The target is a tail completion protein, and the binder is a 64-residue minibinder that meets it with two helices.

Target sequence: MSNTLIRKALNSVVEELSASLSTNQRPIKVNWENVKGDHANGNGVYLEPYLLPAPTQFVGFQQKGRIYAGVYQVAVVFPAGAGTQYASELADAIATSAKWQGVKIAGAAFQLQDAPYTSSVIEDIDRARIVVSVLYNCCA

Starting binder sequence: NSPQYKRIRLALIEVYDKKMKKLKRLKKALKDSSDGDEADYIIRQIGITLFNLKVPSELIEIYQ

Predicted starting complex, target first:
């Protein structure tokens, strides 16, 4: 059990969502954490996932169990100043996906701590973001 | 202090603020409760909300 396994499982959800939400007219690419991407050259929308692990804690009798907890952020990144309707619809689809409830990690009890939360628009110079925050814990 | 850390932190703060607002609503609902079963349910929801605040607050401090 590790944060590496949690990252792999959650990244797989984003991979599935990007594929299912993509169309030929509006492809949706993923800029994976710490991987240089070329999406910045287009006017399209892309996903930017980021795992934010909190410190692992002992639980249970004699502190034999571990809780791996944290926040998994999926930013919907879109061009600033072009309106927010499409990006908001994508963020809503990501936040409400049943796929988050279906995450399984062998030898561990993965669960969402709450429904995924969709942020307000976070503006930058050339880009804007709507961030879906997935709070999780995983007991092993 | 990278720009990515600022964006991460802003989104975390929104999560924290939403859960604090939920906590405030739950505390008011508990005060107004006249039914023991309703009060017990609200107390459990307060506990869950406090637990859900812990990780976002820790991460906000990490990503300043």
């Amino acid at each position: 059990m590790s944060n590496t396994l949690i990252r792999k499982a959650l990244n797989s959800v984003v991979e599935e969502l990007s594929a299912s939400l993509s169309t030929n007219q509006r492809p949706i690419k993923v800029n994976w954490e710490n991987v240089k991407g070329d999406h910045a050259n287009g006017n399209g929308v892309y996903l930017e996932p980021y795992l934010l692990p909190a410190p692992t804690q002992f639980v249970g009798f004699q502190q034999k169990g571990r809780i791996y907890a944290g926040v998994y952020q999926v930013a919907v990144v879109f061009p600033a100043g072009a309106g927010t309707q499409y990006a908001s619809e994508l963020a809503d689809a990501i936040a409400t996906s049943a796929k988050w409830q279906g995450v399984k990690i062998a030898g561990a009890a993965f669960q969402l701590q709450d429904a995924p939360y969709t942020s307000s628009v976070i503006e930058d110079i050339d880009r804007a973001r709507i961030v879906v925050s997935v709070l999780y814990n995983c007991c092993a | 202090n990278s720009p990515q850390y600022k964006r991460i932190r802003l989104a975390l703060i929104e999560v924290y603020d939403k859960k604090m607002k939920k906590l405030k609503r739950l505390k008011k609902a508990l005060k107004d409760s006249s039914d023991g079963d309703e009060a017990d349910y609200i107390i459990r929801q307060i506990g869950i909300t406090l637990f859900n605040l812990k990780v976002p607050s820790e991460l906000i401090e990490i990503y300043q």

The site on the target is a set of strands bordered by loops. The strands present a largely nonpolar surface that includes Tyr50, Leu52, Val71, Val131 and Leu135, while the loop residues from Gln113 to Asp124 add hydroxyl groups, two acidic side chains and the ring of Tyr117. All structures and outcomes described here come from computational prediction, and none is measured. Each candidate is made from the best design so far, called the template, and compared with it.

## Candidate 1: Gln4→His and Glu14→Tyr

Both edits lie in the binder's first helix. Gln4 only grazes target Glu48, whereas Glu14 hydrogen-bonds to target Tyr117 and Ser120 and rests against Ser119. The pair likely makes a far poorer binder than the template, and no reliable complex is predicted. Replacing a hydrogen-bonding carboxylate with a bulky ring is a plausible cause, but the two edits cannot be separated.

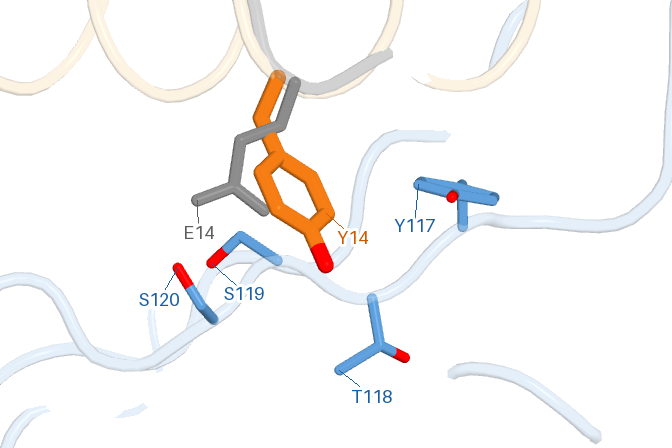
Binder Glu14→Tyr, with the old side chain in gray, the new one in orange and target residues Tyr117 to Ser120 in blue. These views use one predicted model apiece and draw its polar contacts as dashes; only those that persist from model to model count as bonds in the text.

## Candidate 2: Asn52→Leu and Tyr63→Trp

In the second helix, Asn52 lies against target Gln113, and Tyr63 against target Tyr50 and Leu52. After these edits, the binder is predicted to bind much more loosely. Its placement is uncertain, so contacts cannot show whether the lost amide or the larger ring is responsible.

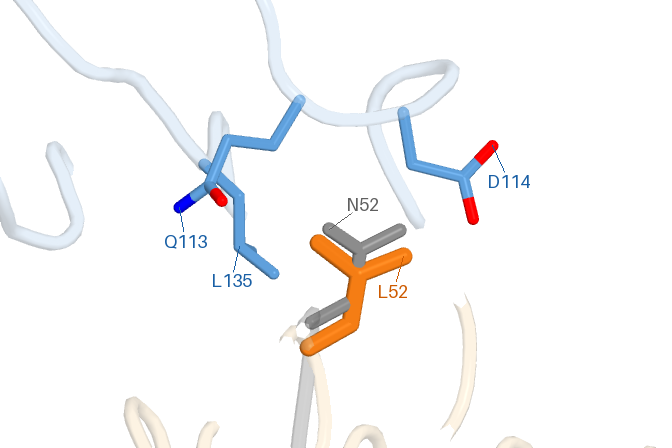
Asn52→Leu, overlaid on the template's pose, near target Gln113, Asp114 and Leu135.

## Candidate 3: Arg7→Lys and Leu59→Lys

Binder Arg7 forms a salt bridge with target Asp124 and sits against the like-charged Arg129. Leu59, in the second helix, covers target Leu52, Ala54 and Val71. By the model's reckoning, this variant is a much weaker binder than the template, with no dependable pose. The first edit preserves charge, so suspicion falls on the second, which would put a charge on a nonpolar patch.

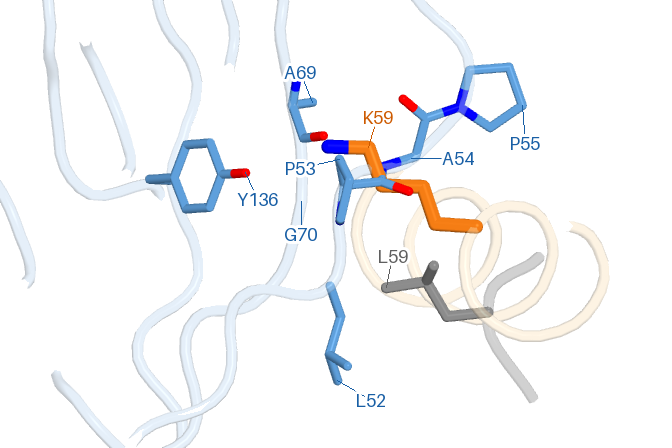
Leu59→Lys, overlaid on the template's pose, near target Leu52, Ala54 and Gly70.

## Candidate 4: Tyr63→Ile

This single edit removes the ring that meets target Tyr50 and Leu52 at the end of the second helix. The model suggests that it leaves affinity far lower than before, and it cannot place the binder with confidence. Isoleucine is nonpolar but shorter and branched near the backbone, so reach or shape probably matters here.

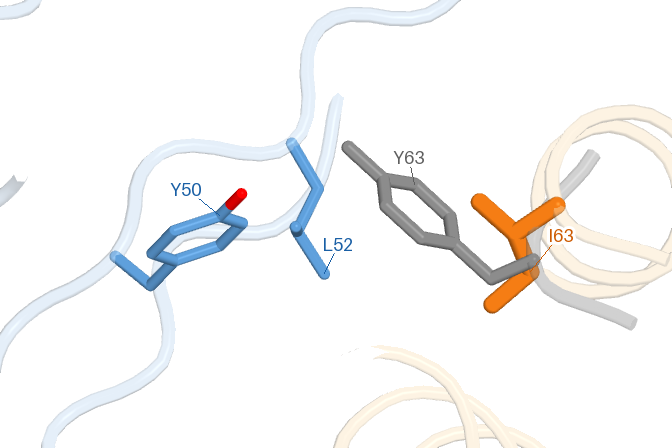
Tyr63→Ile, overlaid on the template's pose, beside target Tyr50 and Leu52.

## Candidate 5: Leu12→Pro and Leu59→Tyr

These two leucines, one from each helix, converge on target Leu52 and Val71. The edited binder is expected to bind far more weakly than the template, and no trustworthy pose emerges. Proline in mid-helix disrupts backbone hydrogen bonding, and tyrosine may be too large for the space at position 59. Either could account for the loss.

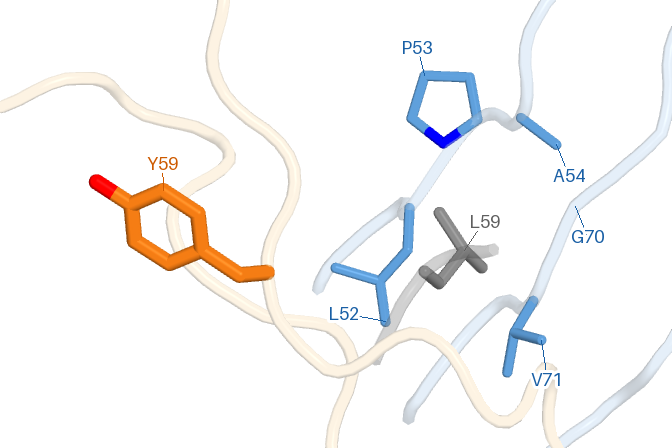
Leu59→Tyr, overlaid on the template's pose, near target Leu52, Ala54 and Val71.

## Candidate 6: Arg7→Pro and Ile8→Ala

Early in the first helix, Arg7 pairs with target Asp124, and Ile8 touches target Tyr50, Leu52 and Gln73. The predicted affinity, set against the template, comes out about even, and the edits are not kept. Pro7 rests on target Ile122 and Arg129, while Ala8 retains only the backbone hydrogen bond to Gln73. Relief of the repulsion from Arg129 may offset the lost salt bridge and packing.

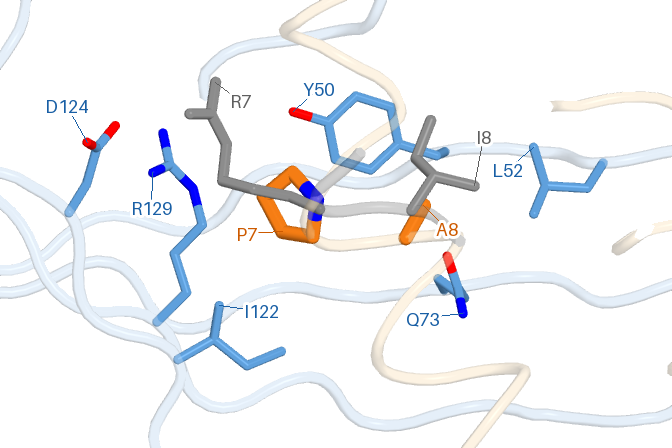
Arg7→Pro and Ile8→Ala with target Tyr50, Leu52, Gln73, Ile122, Asp124 and Arg129.

## Candidate 7: Glu14→Arg and Lys18→His

Binder Glu14 hydrogen-bonds to target Tyr117 and Ser120, and Lys18, a turn further on, lies along Tyr117. With both edits, the binder is modelled as roughly on par with the template, which stays in place. Arg14 bonds to Ser120 and to the backbone of target Ser120 and Val121, and His18 still meets Tyr117, though binder Val15 loses touch with target Leu135. The tolerated charge reversal suggests that hydrogen bonding matters more than charge at this loop.

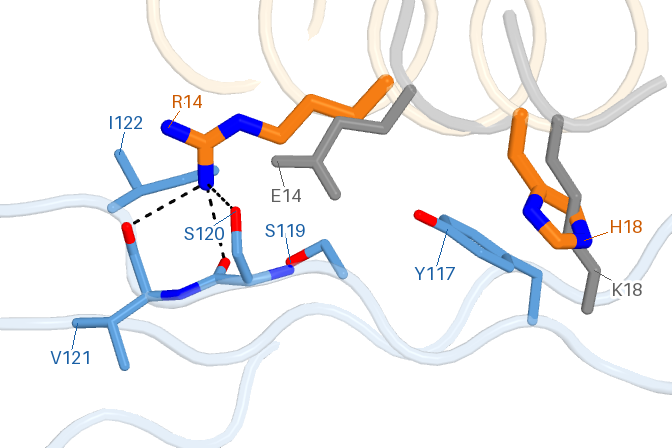
Glu14→Arg and Lys18→His beside target Tyr117, Ser120 and Val121.

## Candidate 8: Leu59→Val

The edit shortens the side chain that covers target Leu52, Ala54 and Val71. Afterwards the binder is predicted to bind more loosely. Val59 reaches the same three residues, but binder Leu12 loses contact with target Leu52, and binder Val55 with target Ala54. Leucine's size therefore seems to support the fit of its neighbours.

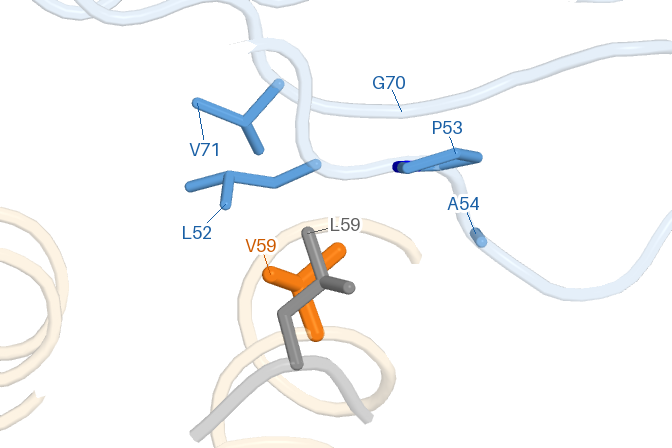
Leu59→Val against target Leu52, Ala54 and Val71.

## Candidate 9: Val55→Thr and Leu59→Ile

Binder Val55 sits on target Ala54 and Gly70, adjoining the patch under Leu59. The model rates this variant a much weaker binder than the template and finds no convincing pose. Both edits roughly preserve size, so the likely costs are a hydroxyl in a nonpolar contact, the altered branching at position 59, or both.

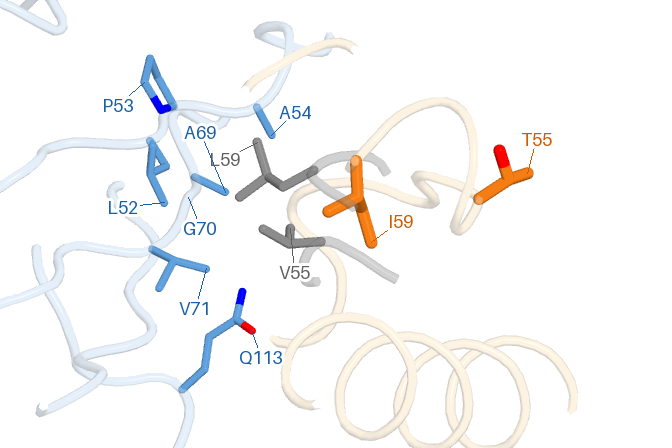
Val55→Thr and Leu59→Ile with target Leu52, Ala54, Gly70 and Val71.

## Candidate 10: Lys19→Leu

Lys19, in the first helix, forms a salt bridge with target Asp114. The model suggests that the edit leaves affinity far higher than before, and this candidate becomes the template. Leu19 settles against target Tyr117, and binder Lys18 gains a hydrogen bond to the backbone of target Thr118, although Glu14 gives up packing on Tyr117 and Ser120. Covering the aromatic ring is probably worth more than an ion pair that must compete with water.

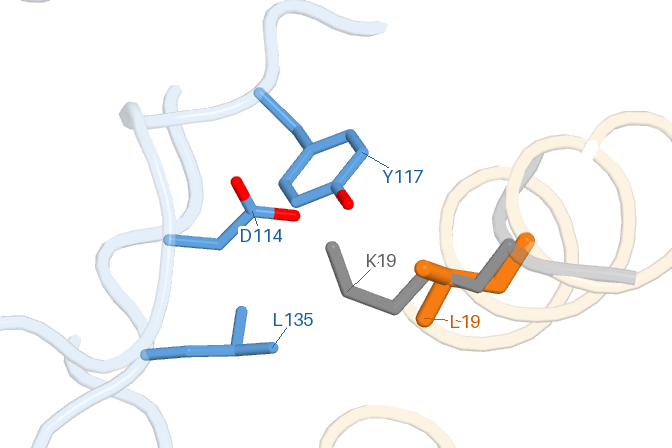
Lys19→Leu near target Asp114, Tyr117 and Leu135.

## Candidate 11: Val55→Met

A long, flexible side chain replaces the compact one on target Ala54 and Gly70. This binder is computed to bind more weakly than the template. Met55 keeps both contacts and adds target Ala69, Val71 and Leu135, so the contacts alone do not explain the result. Crowding, or the cost of immobilizing methionine, may outweigh the extra packing.

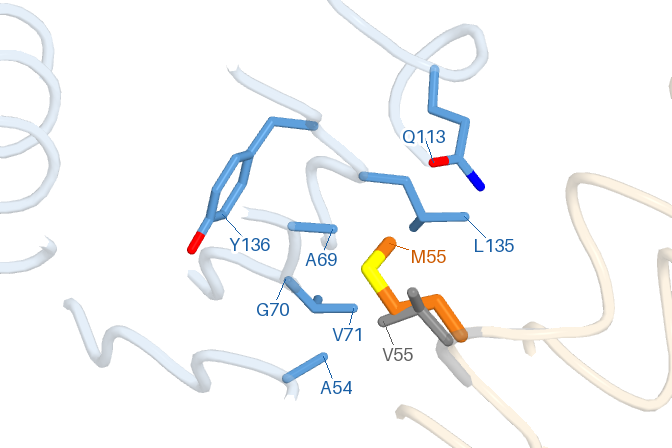
Val55→Met among target Ala54, Ala69, Gly70, Val71 and Leu135.

## Candidate 12: Glu14→Ser and Pro56→Thr

Binder Glu14 touches target Ser119 and hydrogen-bonds to Ser120, while Pro56, within the second helix, touches target Leu135. The variant's predicted affinity comes out ahead of the template's, and both edits are carried forward.

Ser14 keeps only the Ser119 contact, and Thr56 has no persistent partner. Elsewhere, binder Leu19 reaches target Leu135, Phe51 reaches target Ala69, and Lys22 forms a salt bridge with target Asp114. Binder Ile8 loses its packing on Gln73, and Asn52 a hydrogen bond to Asp114. Removing a proline may let the helix seat better, though neither edit is tested alone.

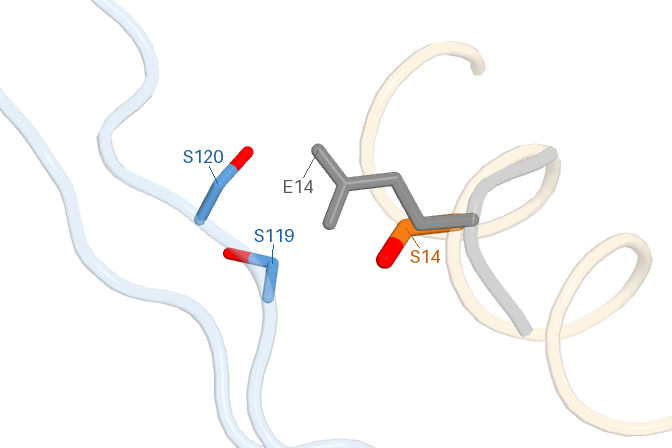
Glu14→Ser beside target Ser119 and Ser120.

## Candidate 13: Asn52→Gln

Binder Asn52 hydrogen-bonds to target Gln113 and lies against it and Leu135. Lengthening it by one carbon gives a binder predicted to be about level with the template, and the edit is not kept. The pose differs, however, with Gln52 now against target Leu52. The tie thus does not show that the two amides are interchangeable in the original arrangement.

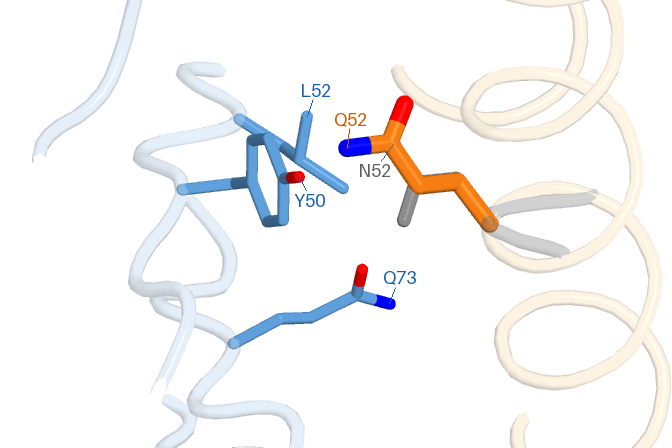
Asn52→Gln, with the template overlaid on the new pose, near target Tyr50, Leu52 and Gln73.

## Candidate 14: Gln4→Ile and Leu12→Phe

In this template, Gln4 touches and hydrogen-bonds to target Tyr50, and Leu12 rests on target Leu52 and Val71. After the edits, the binder is expected to bind far more loosely, and its position is unresolved. Isoleucine cannot make the side-chain hydrogen bond, and phenylalanine may overfill the leucine's space.

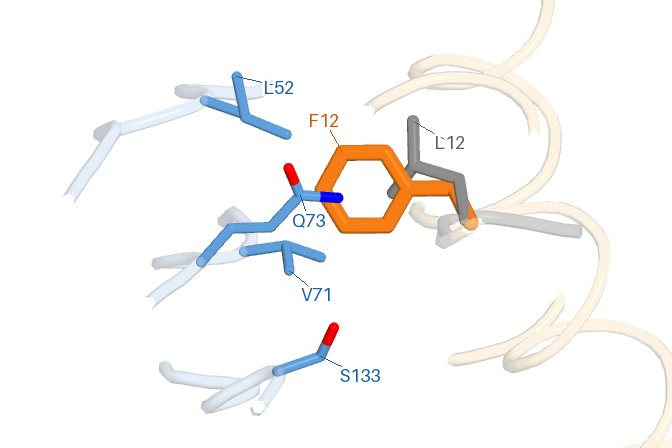
Leu12→Phe, overlaid on the template's pose, near target Leu52, Val71, Gln73 and Ser133.

## Candidate 15: Gln4→Tyr and Lys54→Ser

Binder Gln4 bonds to target Tyr50, while Lys54 in the second helix only brushes target Gln57. By the model's reckoning, the variant is a much weaker binder than the template. Tyr4 still touches Tyr50 but lacks the hydrogen bond, and Ser54 makes no lasting contact. These small changes hardly explain so large a drop; serine's low helix propensity may contribute.

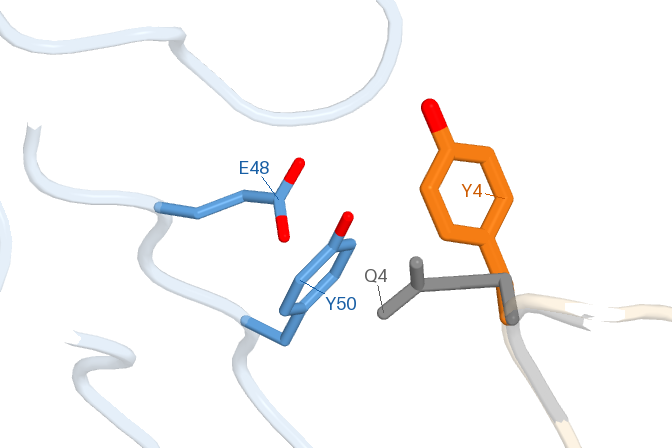
Gln4→Tyr beside target Glu48 and Tyr50.

## Candidate 16: Lys6→Arg and Ser14→Glu

In the first helix, Lys6 has no stable contact with the target, and Ser14 touches only target Ser119. The model suggests that these edits leave affinity higher than before, and the candidate becomes the template. Arg6 joins Arg7 in pairing with target Asp124, and Glu14 recovers its hydrogen bonds to Ser120. Binder Ile8 packs against target Gln73 again, while Leu19 leaves Leu135.

Either added polar interaction could supply the gain. The return of glutamate also hints that Pro56→Thr drove the improvement in candidate 12.

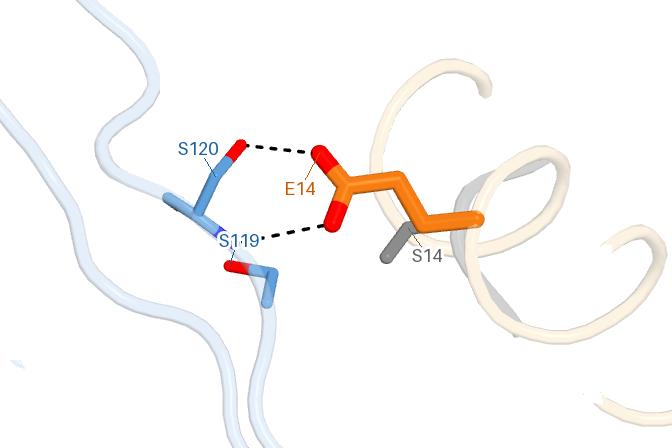
Ser14→Glu beside target Ser119 and Ser120.

## Candidate 17: Leu12→Phe and Lys18→Arg

Binder Leu12 meets target Leu52 and Val71, and Lys18 lies along target Tyr117 while bonding to the backbone of Thr118. This binder is predicted to bind far more weakly than the template, with no reliable pose. Phe12 is shared with candidate 14, which makes its bulk the likelier cause, although it is never tested alone.

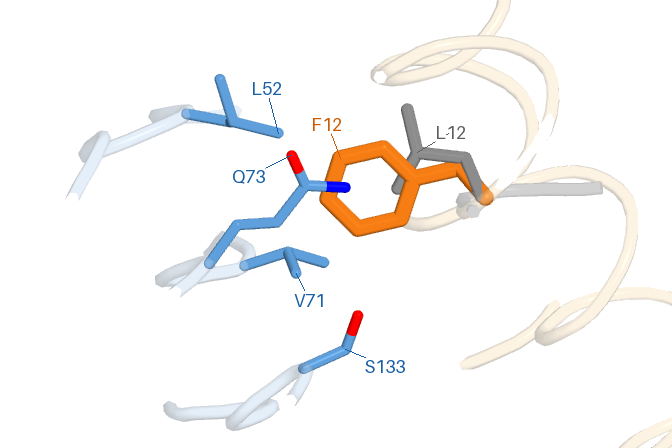
Leu12→Phe, superposed on the template's pose, with target Leu52, Val71, Gln73 and Ser133.

## What the target wants from a binder

The best design overall is candidate 16, which has a confidently modelled interface and is predicted to bind far better than the start. It carries Lys6→Arg, Lys19→Leu and Pro56→Thr.

Final binder sequence: NSPQYRRIRLALIEVYDKLMKKLKRLKKALKDSSDGDEADYIIRQIGITLFNLKVTSELIEIYQ

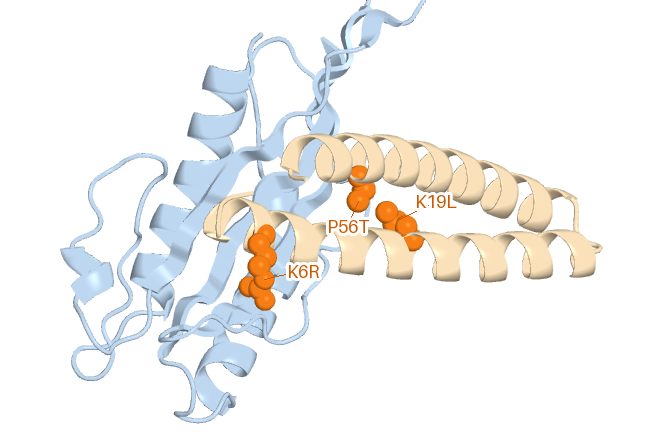
The final complex, with the target in pale blue, the binder in pale orange and the side chains that differ from the start as orange spheres.

The predictions favor a closely fitted nonpolar centre, with binder Leu12, Val55, Leu59 and Tyr63 over target Leu52, Ala54, Gly70 and Val71. Single edits support valine over methionine at 55, leucine over valine at 59 and tyrosine over isoleucine at 63. Beside target Tyr117, they strongly favor leucine over lysine at binder position 19.

Around this centre, the favored design has polar contacts: binder Gln4 to target Tyr50, Arg6 and Arg7 to Asp124, Glu14 to Ser120, Lys18 to Thr118, Lys22 to Asp114, and Asn52 to Gln113. Positions 7, 8, 14 and 18 accept some substitutions. On the less direct evidence of paired edits, the predictions argue against proline at 12 or 56, aromatic rings at 12, 14 or 59, polar or charged groups at 55 or 59, and loss of the amide at 4.